A tryptophan sits on one of the β-strands of this target, a DRBM domain-containing protein from sordariomyceta. The site around it takes in neighbouring strands, loops and part of a helix, and the design facing it is a helical minibinder of 80 residues.

Target sequence: MPSSSSSSSHHHHHHHSHQTTSSSWQQKLEEVCREYEYSAPEYQLVSDRRGGRTAWSSIVVVFNTTIQARYWYDGKNLNNAREDAAEAALNWLQQKYGYGSGY

Starting binder: GPTLLEVQARGTQLLAEARQDPSPATIRSIARQFATLKRQAKSIVADAVAEDEDEADNYREALQEHLNNIRYFRRRYLGQ

This is the structural model for those sequences.
Amino acid sequence: MPSSSSSSSHHHHHHHSHQTTSSSWQQKLEEVCREYEYSAPEYQLVSDRRGGRTAWSSIVVVFNTTIQARYWYDGKNLNNAREDAAEAALNWLQQKYGYGSGY
Amino acid sequence: GPTLLEVQARGTQLLAEARQDPSPATIRSIARQFATLKRQAKSIVADAVAEDEDEADNYREALQEHLNNIRYFRRRYLGQ
């Protein structure tokens, strides 16, 4: 059975069709948590004001563990902060448990 | 008073506690604590908005995200 040439279009777990990119990190993290029966990821924005400017970042809670995004973002890019946190969480899960391998 | 970060951290700890022990007594205690955290977050953000109008929409988004997480807790553990 050839499986590597068929893009995995059999995953029909769409909860929202509001807006998606083809592979956002937030979507991937949610899928990993659901697949392994963990609670959904929970994001919280954090801020840091320096020199009259506010920088933004995000944490995400997965497996009762708080994972921080690695970078700080301008306030116009809050979703990038959440994407960063999701990517960091996926890397952490891969290293610790092997979950989400391939990311 | 607590900072927004401290309120957020307490909320994260409460969710972890609910996952470890979802007994009715624990969930009721956590729900009361979330009611307090909700009021604290609203007050902190109102002050932050007054002091930094250029970032007001971002502080409001952070508040809404916190409130959505509390609503998720209530739906999952209290059936609301």

All structures and binding changes here are computed predictions, not measurements. Each candidate adds mutations to the working design, meaning the best binder so far.

## Candidate 1: L15R+N58Y

Predicted binding for L15R+N58Y parallels that of the working design. Binder L15 only grazes target E42, whereas arginine forms a salt bridge with it. Binder N58 rests against target W56, G75 and L78 and hydrogen-bonds to the G75 backbone; tyrosine keeps the packing and reaches target K76, but loses the bond. A gain and a loss may be cancelling, and neither mutation is kept.

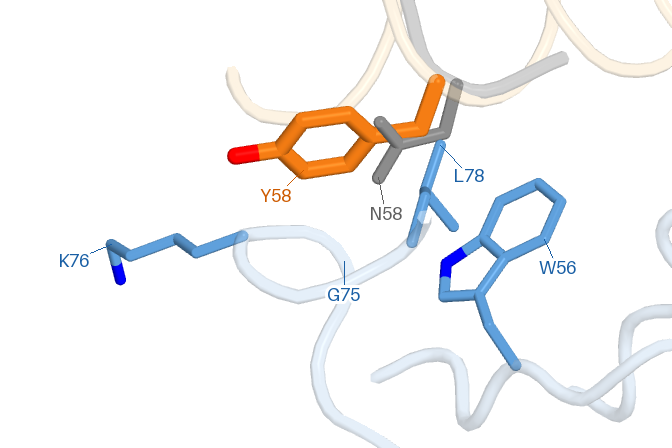
N58Y beside target W56, G75, K76 and L78, with the old side chain gray, the new one orange and target residues blue. Only one of the repeated predictions is pictured each time, with dashes for its possible hydrogen bonds; the text counts only contacts that most of the models share.

## Candidate 2: N58M

The N58M variant is predicted to be a far weaker binder than the working design. Methionine cannot donate asparagine's hydrogen bond to target G75, and the complex has no reliable modelled arrangement. Tyrosine also gave up that bond, so its ring, or the accompanying L15R, may have supplied compensation that is missing here.

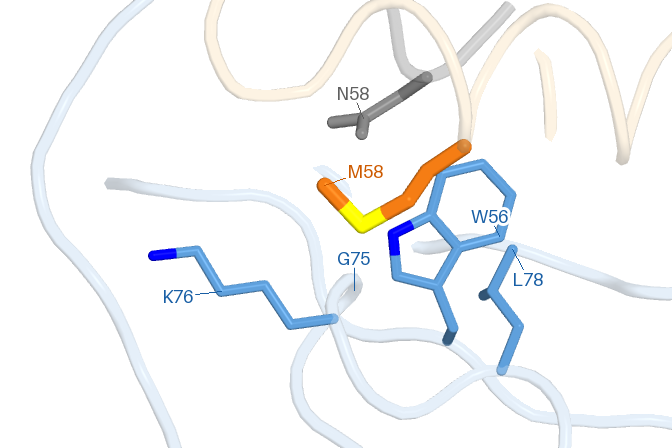
N58M with target W56, G75, K76 and L78.

## Candidate 3: E55F+N58V

For E55F+N58V, the prediction is sharply weakened binding. Binder E55, on helix 3, normally lies against target T54 and hydrogen-bonds to target W56. Neither new side chain can hydrogen-bond, which may be why the binder finds no convincing placement, though the two effects cannot be separated.

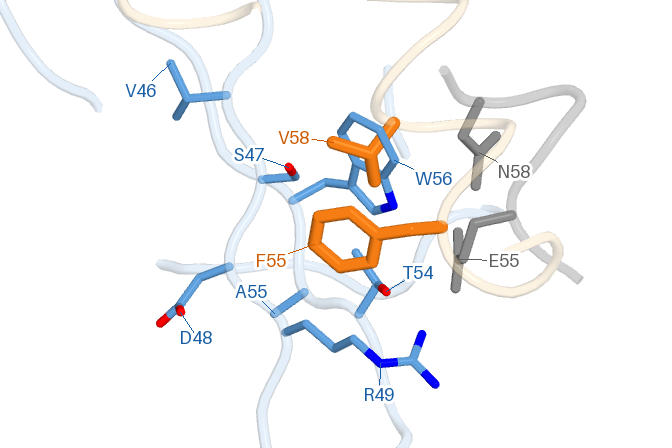
E55F+N58V laid onto the earlier design's pose, near target R49, T54 and W56.

## Candidate 4: E65F

As far as predicted binding goes, E65F is detrimental. Binder E65 touches target Q44 and L45, hydrogen-bonds to the L45 backbone and forms a salt bridge with target R82. The variant's position is uncertain, but phenylalanine can supply neither polar interaction, a likely cause of the loss.

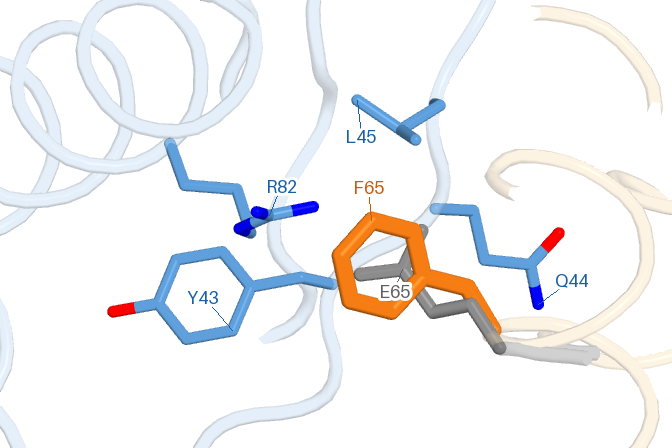
E65F laid onto the earlier design's pose, with target Q44, L45 and R82.

## Candidate 5: E55R+N69S

Modelled binding by E55R+N69S trails the working design by a wide margin. Arginine reverses the charge facing target T54 and W56, while serine shortens a binder residue that only skims target E42, Y43 and Q44. No dependable structure emerges, and this pair alone cannot assign the blame.

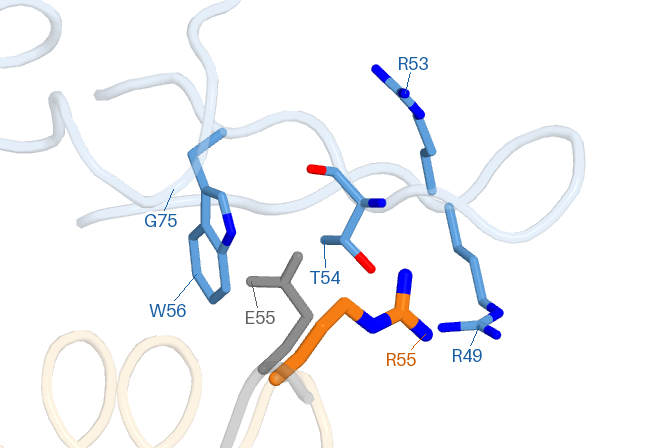
E55R laid onto the earlier design's pose, among target R49, R53, T54 and W56.

## Candidate 6: E55R

With E55R alone, the computed result is again a large loss, so N69S is not needed for the damage. Arginine cannot accept a hydrogen bond from the ring NH of target W56 as glutamate can. Nearby target arginines may also repel it, although the geometry is unresolved.

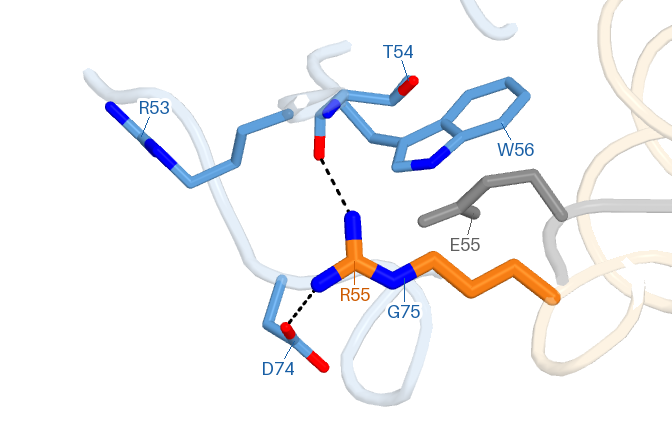
E55R with target R53, T54, W56 and D74.

## Candidate 7: E55D+Y59L

E55D+Y59L is predicted to underperform the working design. Aspartate keeps the charge but has less reach, and leucine removes the binder ring that leans on target W56. Either could loosen the hold on that tryptophan; the modelled complex is too uncertain to say which.

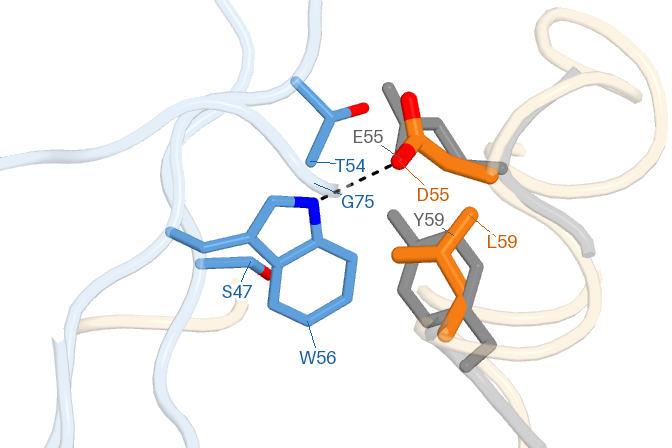
E55D+Y59L near target S47, T54 and W56.

## Candidate 8: E55A+N58G

The E55A+N58G variant is expected to be a weaker binder than the working design. It removes the side chains that hydrogen-bond to target W56 and G75, and no clear binding mode remains. Glycine may also destabilize the binder's helix 3.

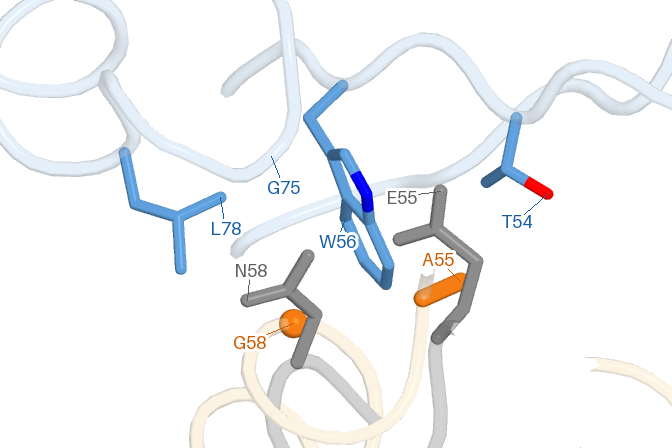
E55A+N58G with target T54, W56, G75 and L78.

## Candidate 9: L5F

For L5F, predicted binding is unchanged. On binder helix 1, leucine just brushes target V46, while the larger phenylalanine sits against it. The added contact brings no evident benefit, and the working design keeps L5.

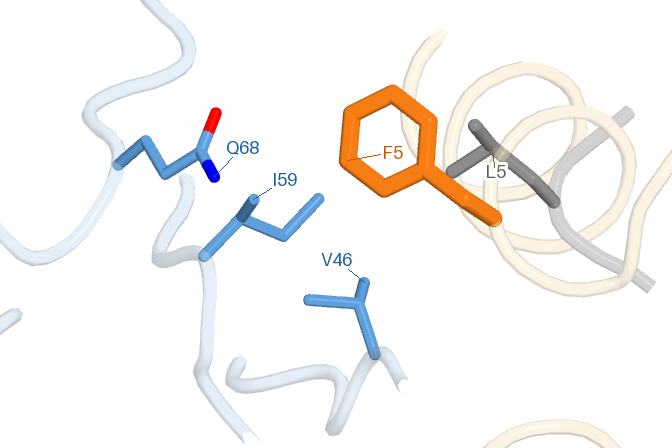
L5F beside target V46, I59 and Q68.

## Candidate 10: E55D+Y59P

E55D+Y59P is strongly detrimental to modelled binding. As in candidate 7, both mutated residues originally touch target W56, and the variant cannot be placed reliably. The steeper fall with proline than with leucine plausibly reflects disruption of helix 3, since proline lacks the backbone NH that a helix uses.

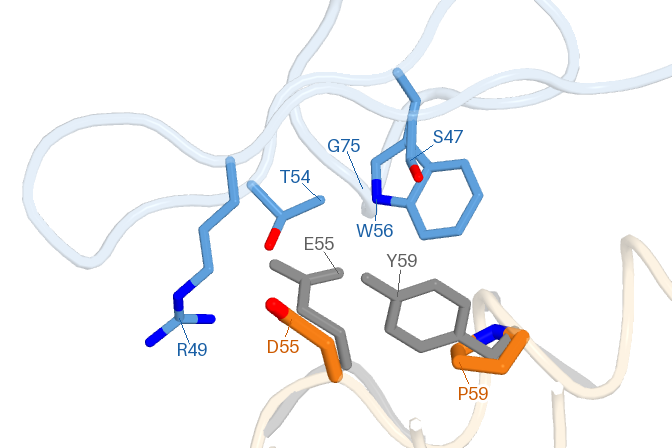
E55D+Y59P laid onto the earlier design's pose, near target S47, T54 and W56.

## Candidate 11: R19K+E61D

Computed binding by R19K+E61D falls behind the working design. Binder R19 hydrogen-bonds to target S39 and pairs with target E42, while binder E61 touches target L45 and pairs with target R82. Both charges survive, so altered reach or shape is the likelier problem, but there is no trustworthy structure to confirm it.

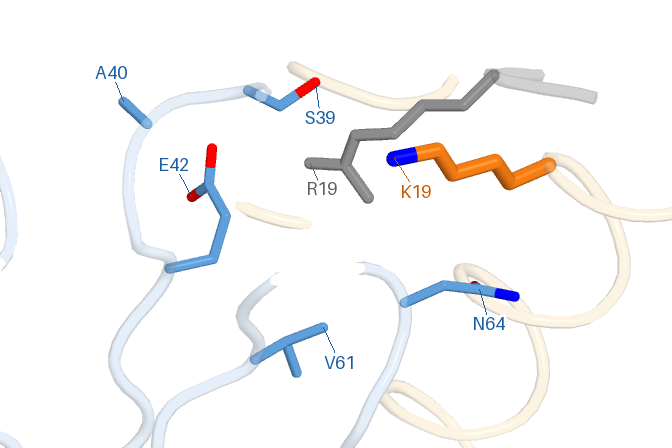
R19K with target S39, E42, V61 and N64.

## Candidate 12: Y72W

For Y72W, the predicted result is parity with the working design. The binder's tyrosine hardly reaches target E42, and tryptophan makes only glancing contact with target S39 and E42. A bigger ring seems to find little to hold, and the mutation is dropped.

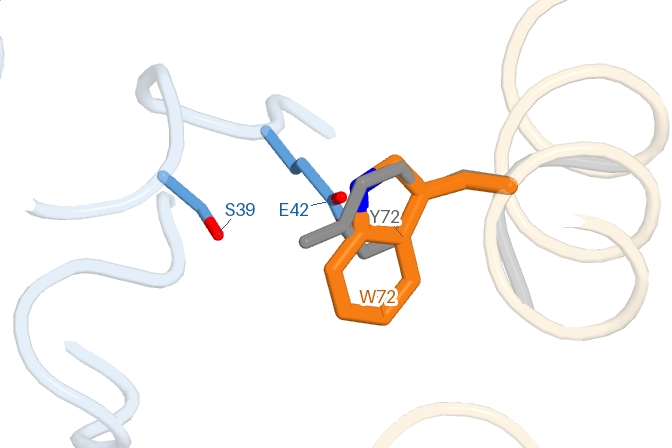
Y72W near target S39 and E42, with the old binder laid onto the new pose.

## Candidate 13: L15F+E61L

L15F+E61L outperforms the working design in predicted binding. Binder L61 gives up the salt bridge to target R82 but stays against target L45, where a nonpolar partner may fit better. Binder F15 makes no consistent target contact, and binder N58 loses its packing against target G75. The contacts do not clearly explain the gain, and neither mutation can take sole credit. Both are carried forward.

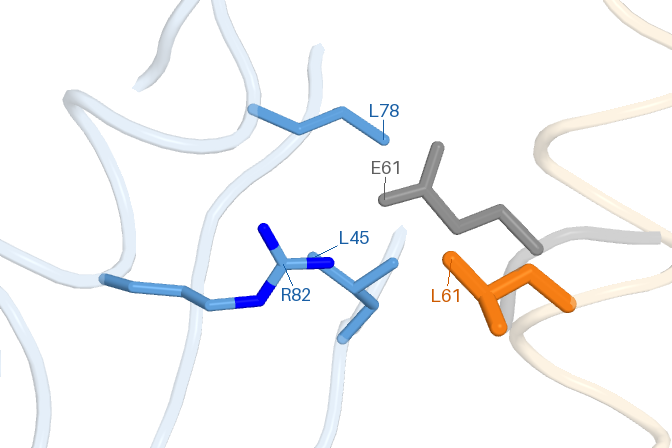
E61L with target L45, L78 and R82.

## Candidate 14: E55G

The E55G variant is modelled as a much weaker binder than the new working design. Glycine removes the side chain that lies against target T54 and W56 and hydrogen-bonds to the latter, leaving the docking in doubt. Every replacement tried at binder position 55, alone or paired, has lost ground, suggesting that glutamate's length and chemistry both matter.

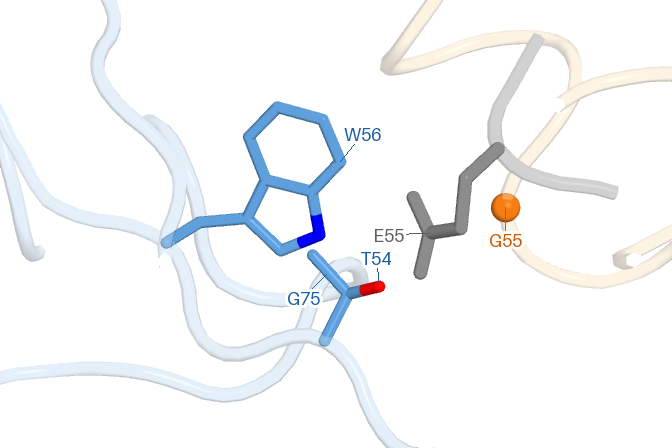
E55G beside target T54, W56 and G75.

## Candidate 15: Q8R+Y59F

For Q8R+Y59F, the prediction is greatly weakened binding. Binder Q8 fits against target Q44 and V46 and hydrogen-bonds to the target's L45 backbone, a spot where arginine may be too long or too charged. Binder Y59 now hydrogen-bonds to target T54, and phenylalanine lacks the hydroxyl for that. With no settled structure, either could be responsible.

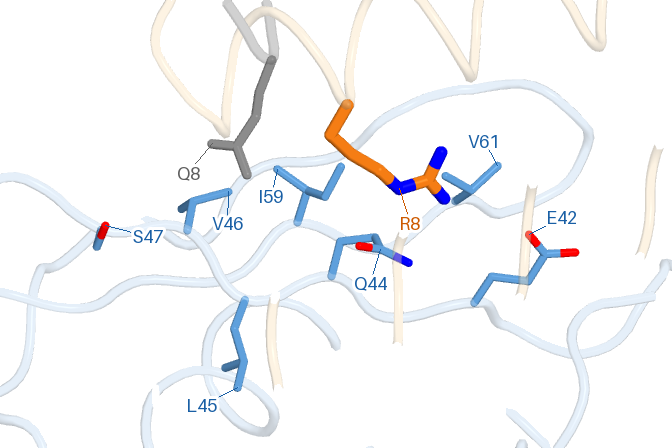
Q8R among target Q44, L45, V46 and I59.

## Candidate 16: R19Q

In terms of expected binding, R19Q is detrimental. In the working design, binder R19 lies along target loop residue N64, which glutamine scarcely reaches. The shorter side chain probably gives up useful packing.

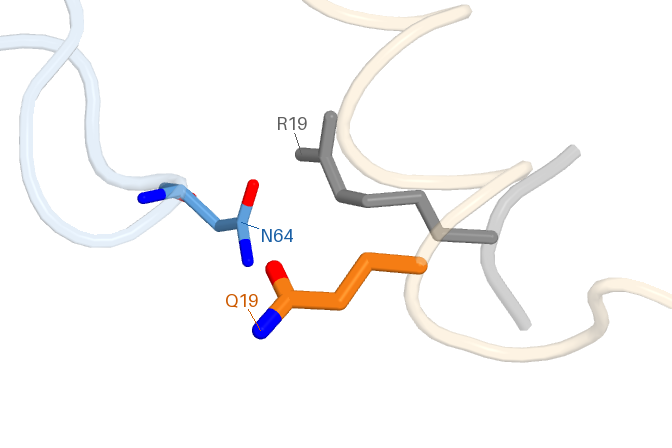
R19Q beside target N64.

## Candidate 17: R19Q+Y59T

Predicted binding by R19Q+Y59T lags far behind the working design. The drop exceeds that of R19Q alone, pointing to an added cost from Y59T. The binder's placement is unclear, but threonine is probably too short to reproduce tyrosine's contacts with target T54 and W56.

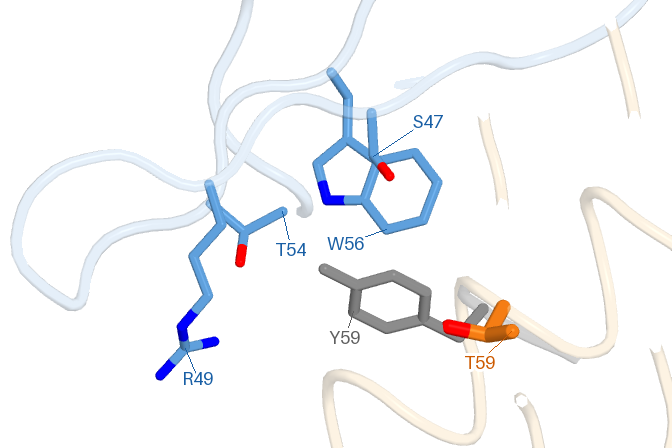
Y59T with target S47, R49, T54 and W56.

## Candidate 18: Q8L

For Q8L, the computed result is a large gain over the working design. Leucine stays against target Q44 and V46 while losing glutamine's hydrogen bond to the target backbone. Binder T12 gains contact with target Q44 and I59, and binder L5 with target W72.

There are costs too: binder Y59 stops packing against target T54, and binder N69 loses a hydrogen bond to target Q44. A nonpolar side chain apparently seats helix 1 on the strands well enough to outweigh them. Q8L joins the working design.

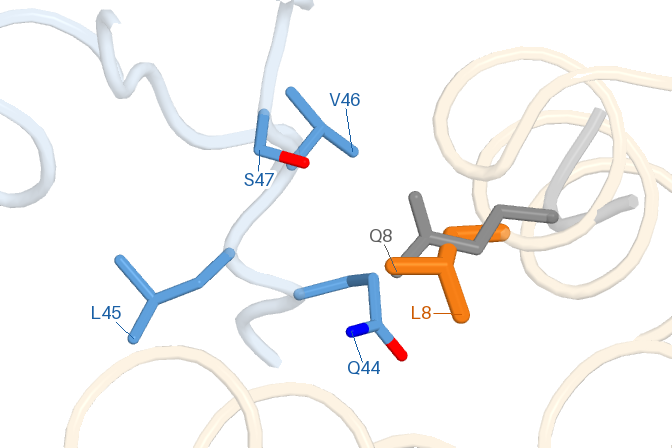
Q8L with target Q44, L45, V46 and S47.

## Candidate 19: F15L+Y72R

F15L+Y72R is predicted to outperform the working design. Binder R72 forms a salt bridge with target E42, where tyrosine had no lasting contact. Binder F15 had come to touch target E42 and V61, and the restored leucine touches only V61.

Binder R19 also gains a salt bridge to target E42 and a hydrogen bond to the target's A40 backbone. Binder N58 regains its packing against target G75, while binder A16 leaves target N64. The smaller leucine may clear room for the arginines, though neither mutation is tested alone. Both are kept.

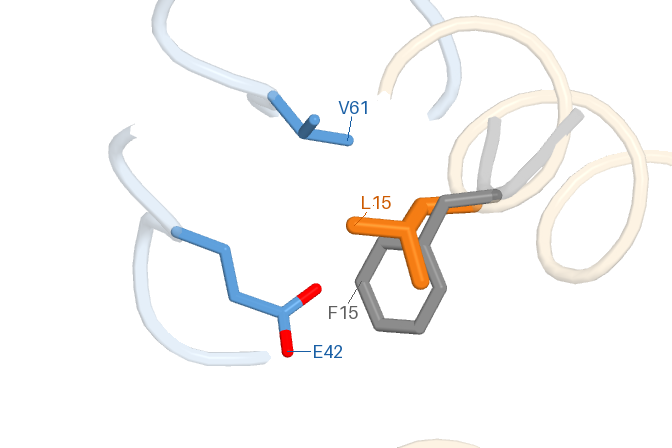
F15L beside target E42 and V61.

## What this target wants

The best design overall is candidate 19, which differs from the start by Q8L+E61L+Y72R and is predicted to bind far better, with a confidently modelled interface.

Final binder: GPTLLEVLARGTQLLAEARQDPSPATIRSIARQFATLKRQAKSIVADAVAEDEDEADNYRLALQEHLNNIRRFRRRYLGQ

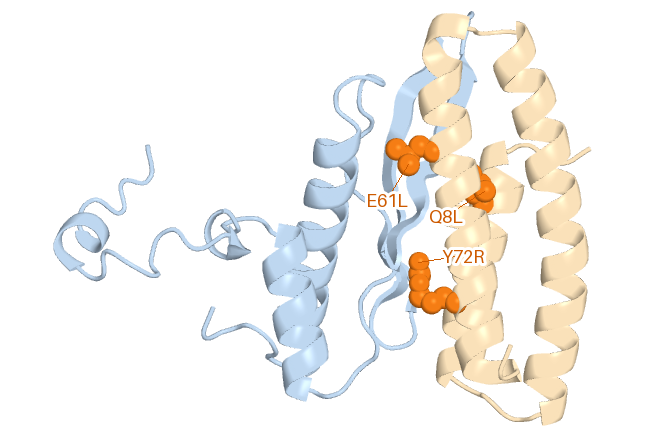
The final complex, with the target pale blue, the binder pale orange and the side chains that differ from the start as orange spheres.

Around target W56, the predictions favor specific side chains on binder helix 3: glutamate at 55 to hydrogen-bond to the tryptophan, asparagine at 58 to reach the target's G75 backbone, and tyrosine at 59 to pack against the ring. Further along, they favor keeping binder E65 for the target's L45 backbone and R82.

Against the strands, they favor leucine at binder position 8, the clearest single gain. Leucine at 61 and arginine at 72 are also favored, though each arrived as part of a pair. Binder R19 and R72 give target E42 long, positively charged partners.

The predictions argue against shortening or reversing the charge of binder E55, putting methionine at 58 or phenylalanine at 65, shortening R19, or stripping the ring from 59. Larger aromatics at binder positions 5 and 72 offer no predicted advantage.